# Side-chain swaps in a minibinder against barrier-to-autointegration factor 1

The binder covers a largely helical surface of barrier-to-autointegration factor 1 from Plakobranchus ocellatus, where nonpolar side chains lie alongside loops bearing acidic residues. All structures and binding outcomes here are predicted, and none is measured.

Target sequence: MTSRSKKSEDFQNEPIEDKLVSEVPGIGKTLGVKLASADIDKAYKVLAQFLMCDKKDAKFKDWLQKTCKANEEQQRDCFDAMKDWCSQHGL

Starting binder: SIRRYYHPQVTIADALEFLVKDPALKARIANVIRRLRSSLKNGDFSDEDLLEATREVKADAFRELQ

Folding the sequences together gives this model.
Amino acid sequence: MTSRSKKSEDFQNEPIEDKLVSEVPGIGKTLGVKLASADIDKAYKVLAQFLMCDKKDAKFKDWLQKTCKANEEQQRDCFDAMKDWCSQHGL
Amino acid sequence: SIRRYYHPQVTIADALEFLVKDPALKARIANVIRRLRSSLKNGDFSDEDLLEATREVKADAFRELQ
């Protein structure tokens, strides 16, 4: 759980493009459906919210929990994915 | 490679277009997105002003969001 998964490594190394929200590390089908109901149906929209939170750990995790009831592990995985993608791609 | 550089610019621009409220800035971002996607589709990276335009709309978008 604490080690980096292939999903996490692939995500940070790839373009986001039109990826569904459920392709984001930490976001599976169940959380993806909840996020999509709040109009966050694409991975790039999760990135948008991460940027709105000024990339801050606590702010982003709080938004994620309130929006789709992500648990602590899901929050961490998603935050790390956004942070790592931004670092890898010059943001 | 230049293609690898272009792909994240599209994603960042998509995110910023989603966030920005100012219609004029949204339109400028949309134009940049269209040009970046066209370059990627055609494999034509000869538009020398496109990366400058991309940097400019990103700077303006982040300024609005502060």
């Amino acid at each position: 759980m604490t080690s980096r998964s292939k999903k996490s490594e692939d995500f940070q190394n790839e373009p986001i493009e039109d990826k569904l929200v459920s392709e984001v590390p930490g976001i599976g089908k169940t959380l993806g459906v909840k996020l999509a109901s709040a109009d966050i149906d694409k991975a790039y929209k999760v990135l948008a919210q991460f940027l709105m939170c000024d990339k801050k750990d606590a702010k982003f995790k709080d938004w994620l929990q309130k929006t789709c009831k992500a648990n602590e592990e899901q929050q961490r995985d998603c935050f790390d994915a956004m942070k790592d993608w931004c670092s890898q791609h010059g943001l | 490679s230049i293609r690898r550089y272009y792909h994240p610019q599209v994603t960042i621009a998509d995110a910023l277009e989603f966030l920005v409220k100012d219609p004029a800035l949204k339109a400028r971002i949309a134009n940049v997105i269209r040009r970046l996607r066209s370059s990627l589709k055609n494999g034509d990276f000869s538009d020398e002003d496109l990366l400058e335009a991309t940097r400019e709309v990103k700077a303006d978008a982040f300024r609005e969001l502060q």

The 66-residue binder initially docks through helix 1, with Leu65 joining from helix 3. Each variant is built from and compared with the parent, the best design so far.

## Leu19 to Lys

The modelled interaction of the Leu19 to Lys variant loses considerable strength against the parent. Leucine rests on target Ala48 and Met52, whereas lysine leaves no reliable binding pose, probably because burying a charge there is costly.

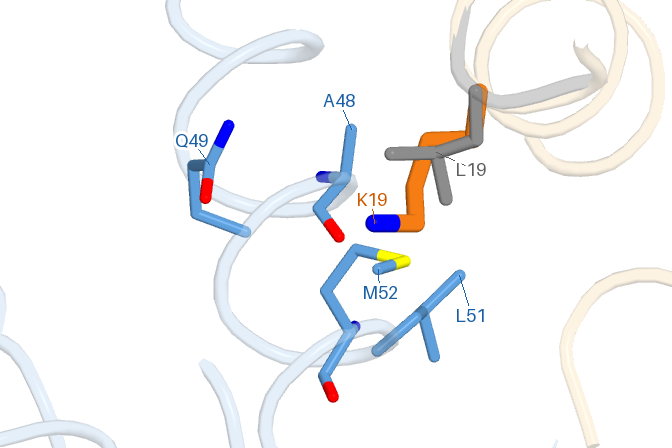
Leu19 to Lys, overlaid on the parent's pose near target Ala48 and Met52, with the old side chain gray, the new one orange and target residues blue. In every panel, a dashed line is a polar contact in that particular model; a bond that most other predictions lack is treated as absent in the text.

## Phe18 to Trp

With Phe18 changed to Trp, the binder is predicted to bind far more loosely. Phenylalanine lies against target Ile40, Lys45 and Ala48. The variant cannot be docked with confidence, suggesting that the larger, rigid indole fits poorly.

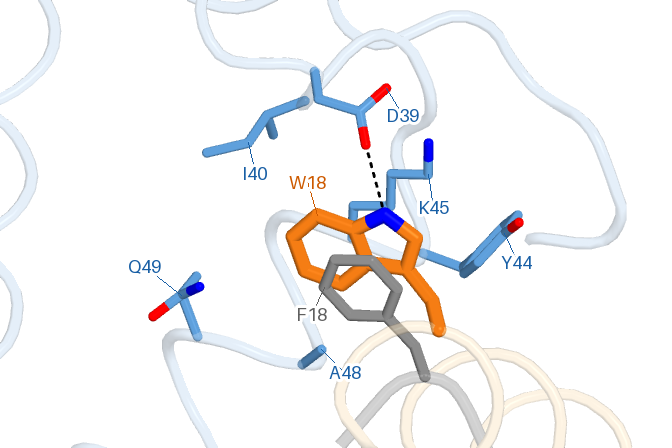
Phe18 to Trp near target Ile40, Lys45 and Ala48.

## Glu52 to Arg

Introducing Glu52 to Arg raises the binder's predicted affinity, and the swap is carried forward. Neither side chain at this helix 3 position touches the target consistently, so contacts do not explain the gain.

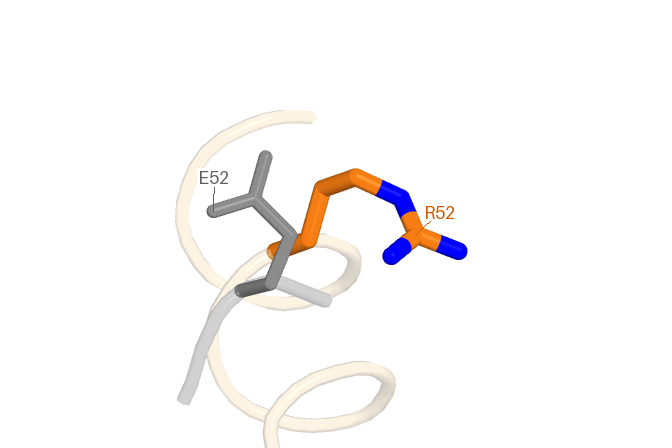
Glu52 to Arg, with no target residue close enough to draw.

## Leu65 to Phe

The Leu65 to Phe variant's computed binding falls far short of the parent's. Leucine only grazes target Met52, yet phenylalanine leaves the docking uncertain. The ring may be hard to accommodate even at this light contact.

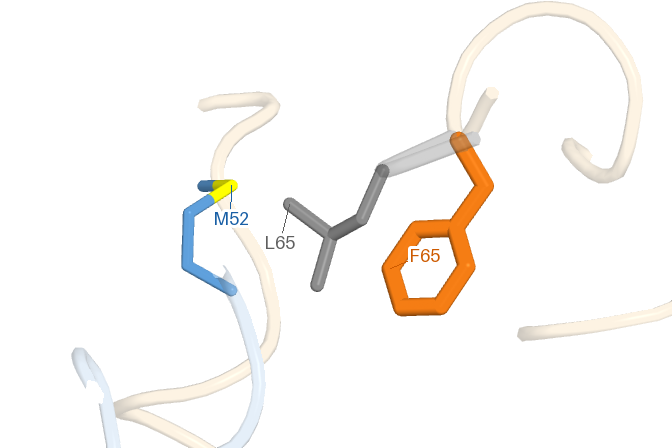
Leu65 to Phe, overlaid on the parent's pose beside target Met52.

## His7 to Gln

His7 to Gln yields a binder expected to grip just as firmly as the parent, which stays in place. Histidine sits against target Pro15, while glutamine merely brushes target Pro15 and Glu17. A new contact between binder Phe62 and target Leu51 may compensate.

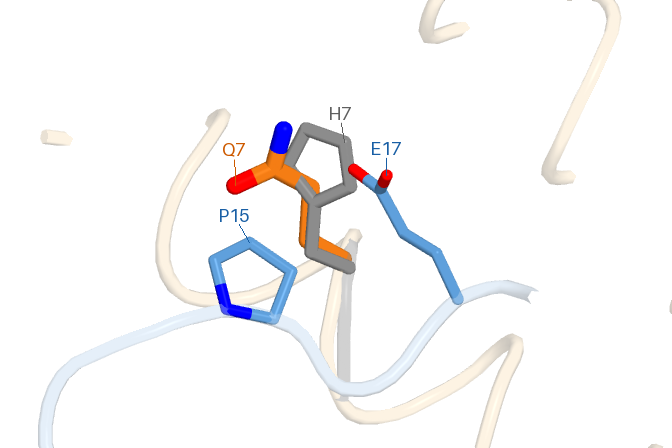
His7 to Gln near target Pro15 and Glu17.

## Phe18 to Gln

The Phe18 to Gln variant makes a much weaker predicted interaction than the parent. No convincing pose remains, plausibly because a polar amide cannot replace the ring's packing against target Ile40, Lys45 and Ala48.

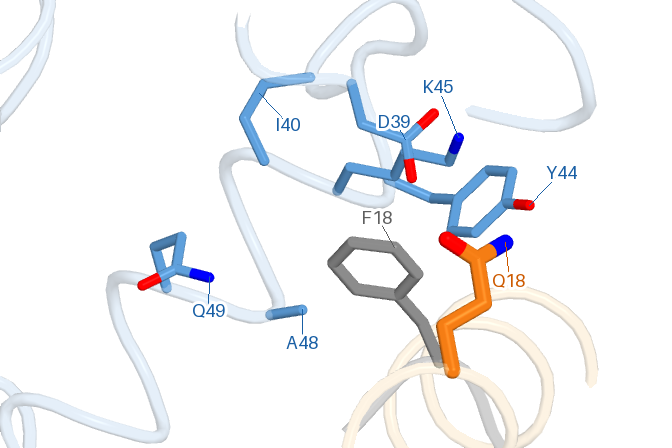
Phe18 to Gln, overlaid on the parent's pose near target Ile40, Lys45 and Ala48.

## Pro8 to Met

With Pro8 changed to Met, modelled binding is far looser. Methionine keeps proline's contacts with target Trp85 and His89, but binder Ile12 loses its hold on that tryptophan. The longer side chain may disturb its neighbour's packing.

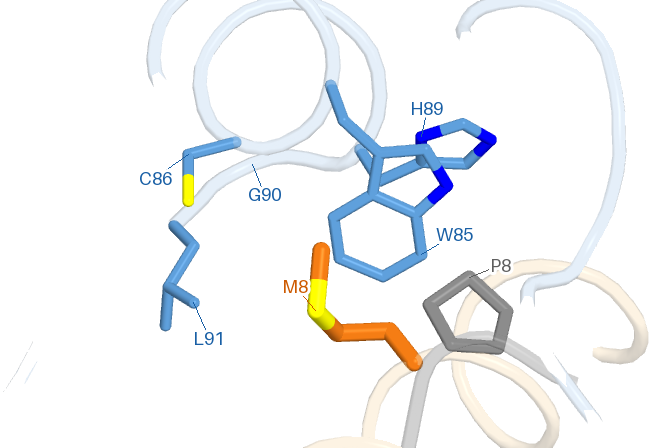
Pro8 to Met near target Trp85, His89 and Leu91.

## Thr11 to His and Ile12 to Arg

Introducing Thr11 to His with Ile12 to Arg sharply lowers predicted affinity. In the parent, both residues meet target Trp85, with threonine also reaching target Ile16 and isoleucine target Leu91. The variant has no dependable pose. Added bulk or charge could be responsible, but the two swaps cannot be separated.

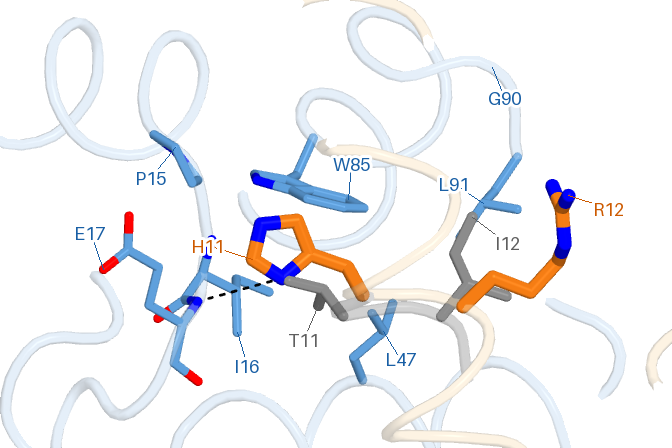
Thr11 to His and Ile12 to Arg near target Ile16, Trp85 and Leu91.

## Ala13 to Leu

The Ala13 to Leu variant's computed binding far outperforms the parent's, and the swap is kept. Neither residue makes a lasting target contact. Leucine might stabilize helix 1 within the binder's fold, although the interface itself offers no explanation.

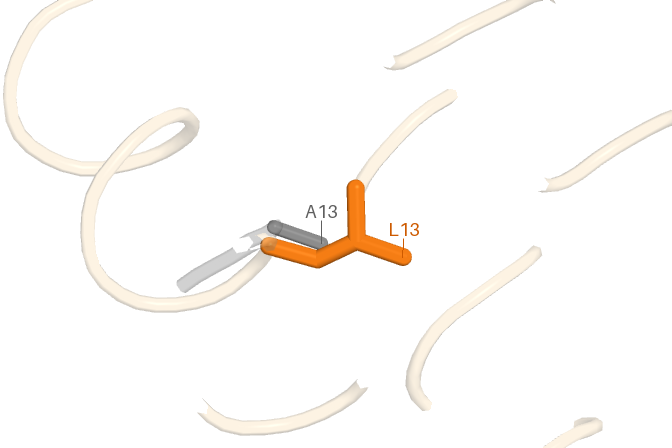
Ala13 to Leu, with no target residue within drawing range.

## Ala15 to Asn

Ala15 to Asn yields a binder expected to grip far less firmly. Alanine's methyl group nestles against target Leu47 and Ala48, whereas asparagine gives no trustworthy pose. It is probably too large or too polar for this spot.

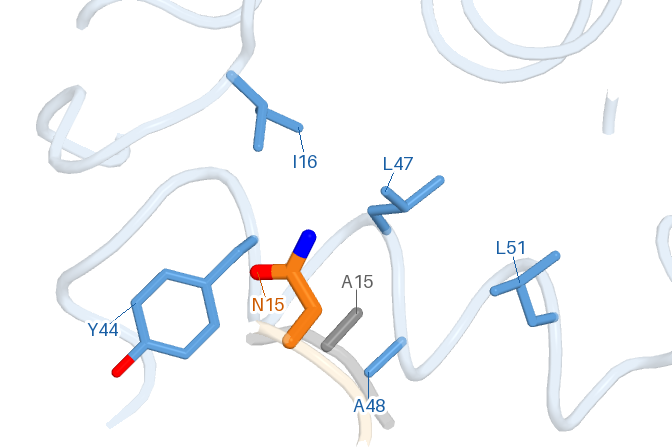
Ala15 to Asn near target Leu47 and Ala48.

## Leu19 to Phe

The modelled interaction of the Leu19 to Phe variant loses much of the parent's strength. Leucine's fit against target Ala48 and Met52 gives way to uncertain docking. Since both lysine and phenylalanine fare badly, shape seems to matter alongside hydrophobicity.

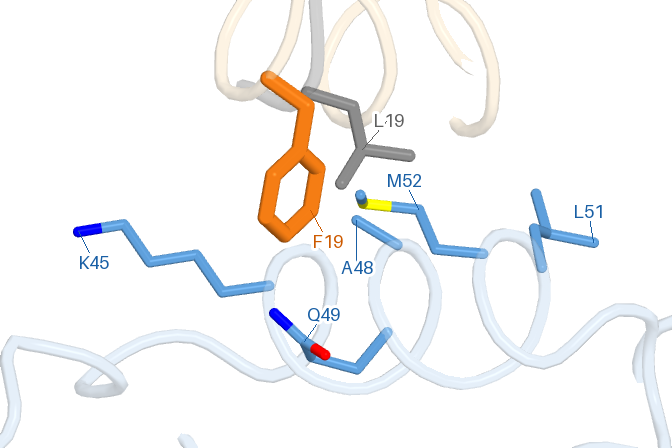
Leu19 to Phe near target Ala48 and Met52.

## Tyr6 to Phe and Thr54 to Val

With Tyr6 to Phe and Thr54 to Val together, predicted binding is much looser. Neither position steadily engages the target before or after. Each swap removes a hydroxyl that might support the binder's fold, but the cause remains unresolved.

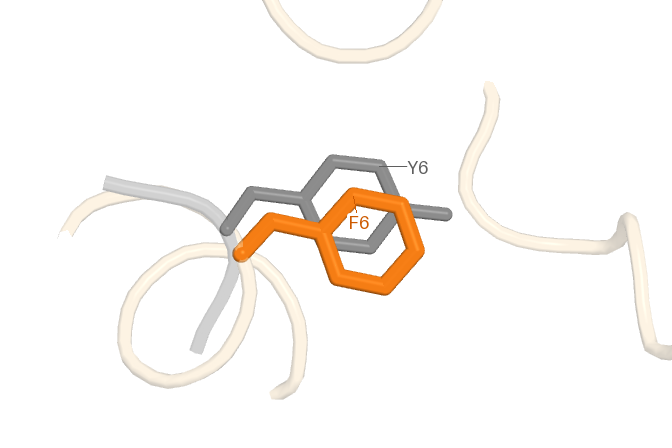
Tyr6 to Phe, with no target residue near enough to show.

## Pro8 to Ala and Asp14 to Leu

Introducing Pro8 to Ala with Asp14 to Leu raises predicted affinity, and both are carried forward. Alanine preserves the contacts with target Trp85 and His89. Leucine retains aspartate's contact with target Tyr44 and adds target Glu17. Elsewhere, binder Arg4 gains a hydrogen bond to target Gln88, and binder His7 now leans on and hydrogen-bonds to target Glu17.

Alanine may favor a regular helix, while leucine removes a negative charge near an acidic loop. Neither swap can be credited alone.

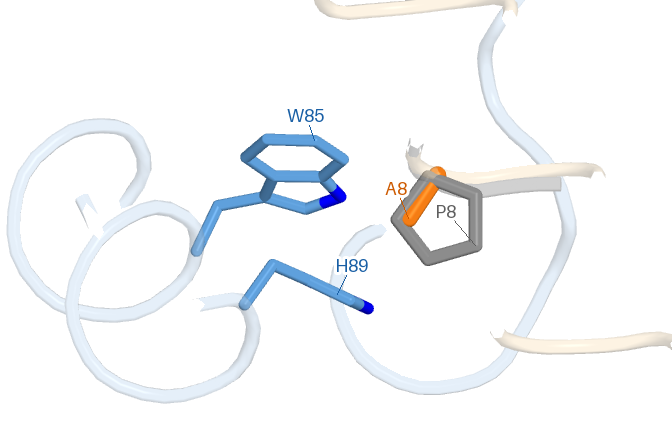
Pro8 to Ala near target Trp85 and His89.

## Val10 to His

The Val10 to His variant's computed binding parallels the parent's, so the swap is not kept. Both side chains touch target Glu17, and histidine adds a hydrogen bond to it, as does binder Thr11. Losing the salt bridge between binder Arg37 and target Asp18 may offset these gains.

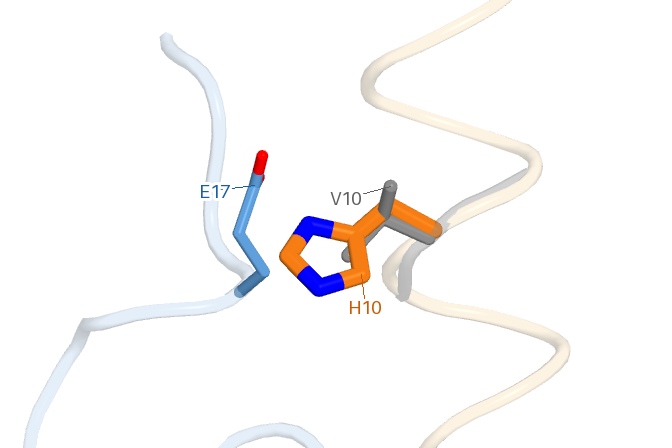
Val10 to His beside target Glu17.

## Phe18 to Arg

Phe18 to Arg yields a binder expected to grip about as firmly, leaving the parent unchanged. Arginine gives up target Ile40 and Ala48 but still lies along target Lys45, despite their like charges. A new salt bridge to target Asp39 may repay these costs, an option glutamine and tryptophan lack.

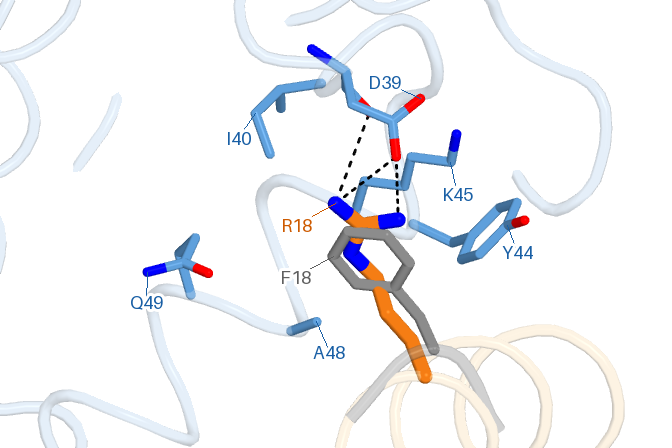
Phe18 to Arg near target Asp39 and Lys45.

## Thr11 to Asn

The Thr11 to Asn variant's predicted interaction loses strength against the parent. Asparagine still meets target Ile16 and Trp85 but lacks threonine's hydrogen bond to the backbone of target Glu17. Binder His7 also stops packing against that glutamate, and binder Arg37 loses its bridge to target Asp18. Threonine thus appears to align the binder with this loop.

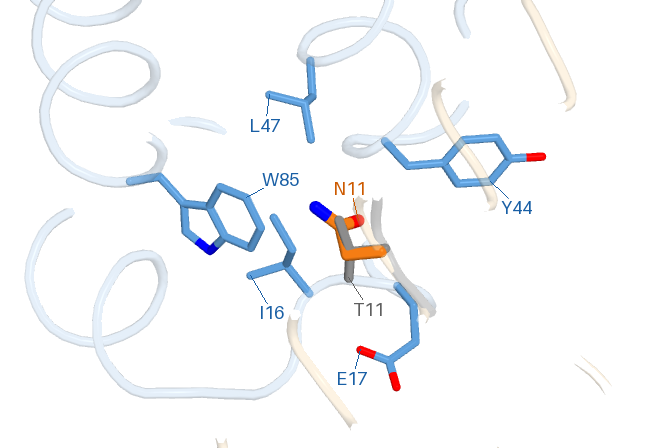
Thr11 to Asn near target Ile16, Glu17 and Trp85.

## Phe18 to Leu and Arg37 to Met

With Phe18 to Leu and Arg37 to Met, modelled binding is much like the parent's, and neither swap is kept. Of the ring's partners, leucine retains only target Lys45. Methionine forfeits the salt bridge to target Asp18, and binder Leu14 parts from target Glu17. The contacts do not explain why these losses are tolerated.

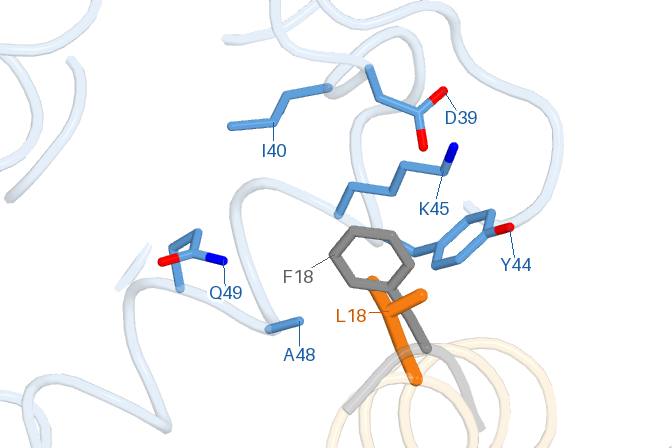
Phe18 to Leu near target Ile40, Lys45 and Ala48.

## The resulting binder

The best design combines Pro8 to Ala, Ala13 to Leu, Asp14 to Leu and Glu52 to Arg. It is predicted to bind far better than the starting binder, through a confidently modelled interface.

Final binder: SIRRYYHAQVTILLALEFLVKDPALKARIANVIRRLRSSLKNGDFSDEDLLRATREVKADAFRELQ

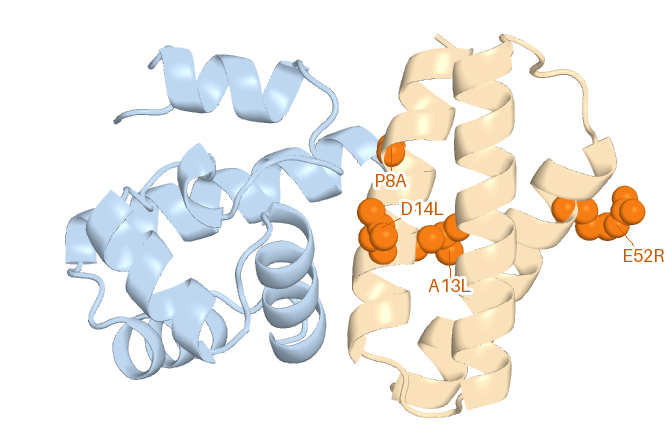
The final complex, with the target pale blue, the binder pale orange and side chains that differ from the start as orange spheres.

## What the target wants from a binder

The predictions favor a closely fitted, mostly nonpolar face on helix 1. Binder position 8 suits a compact residue against target Trp85 and His89, with binder Ile12 packing alongside. Position 15 favors alanine against target Leu47 and Ala48, and position 19 favors leucine against target Ala48 and Met52. At the acidic loop, binder Thr11 supplies both packing and a backbone hydrogen bond, while binder Leu14 is favored in combination with Ala8.

Binder positions 7 and 10 allow some variation. Position 18 accepts phenylalanine, arginine or leucine (the last tested only with Met37), although tryptophan and glutamine fare badly in earlier parents. Binder Leu13 and Arg52 improve predicted binding without steady target contacts, so positions outside the interface deserve attention.

The predictions argue against methionine at binder position 8, asparagine at 11 or 15, lysine or phenylalanine at 19, and phenylalanine at 65. They also disfavor placing bulky polar residues at 11 and 12 together, or removing both hydroxyls at 6 and 54.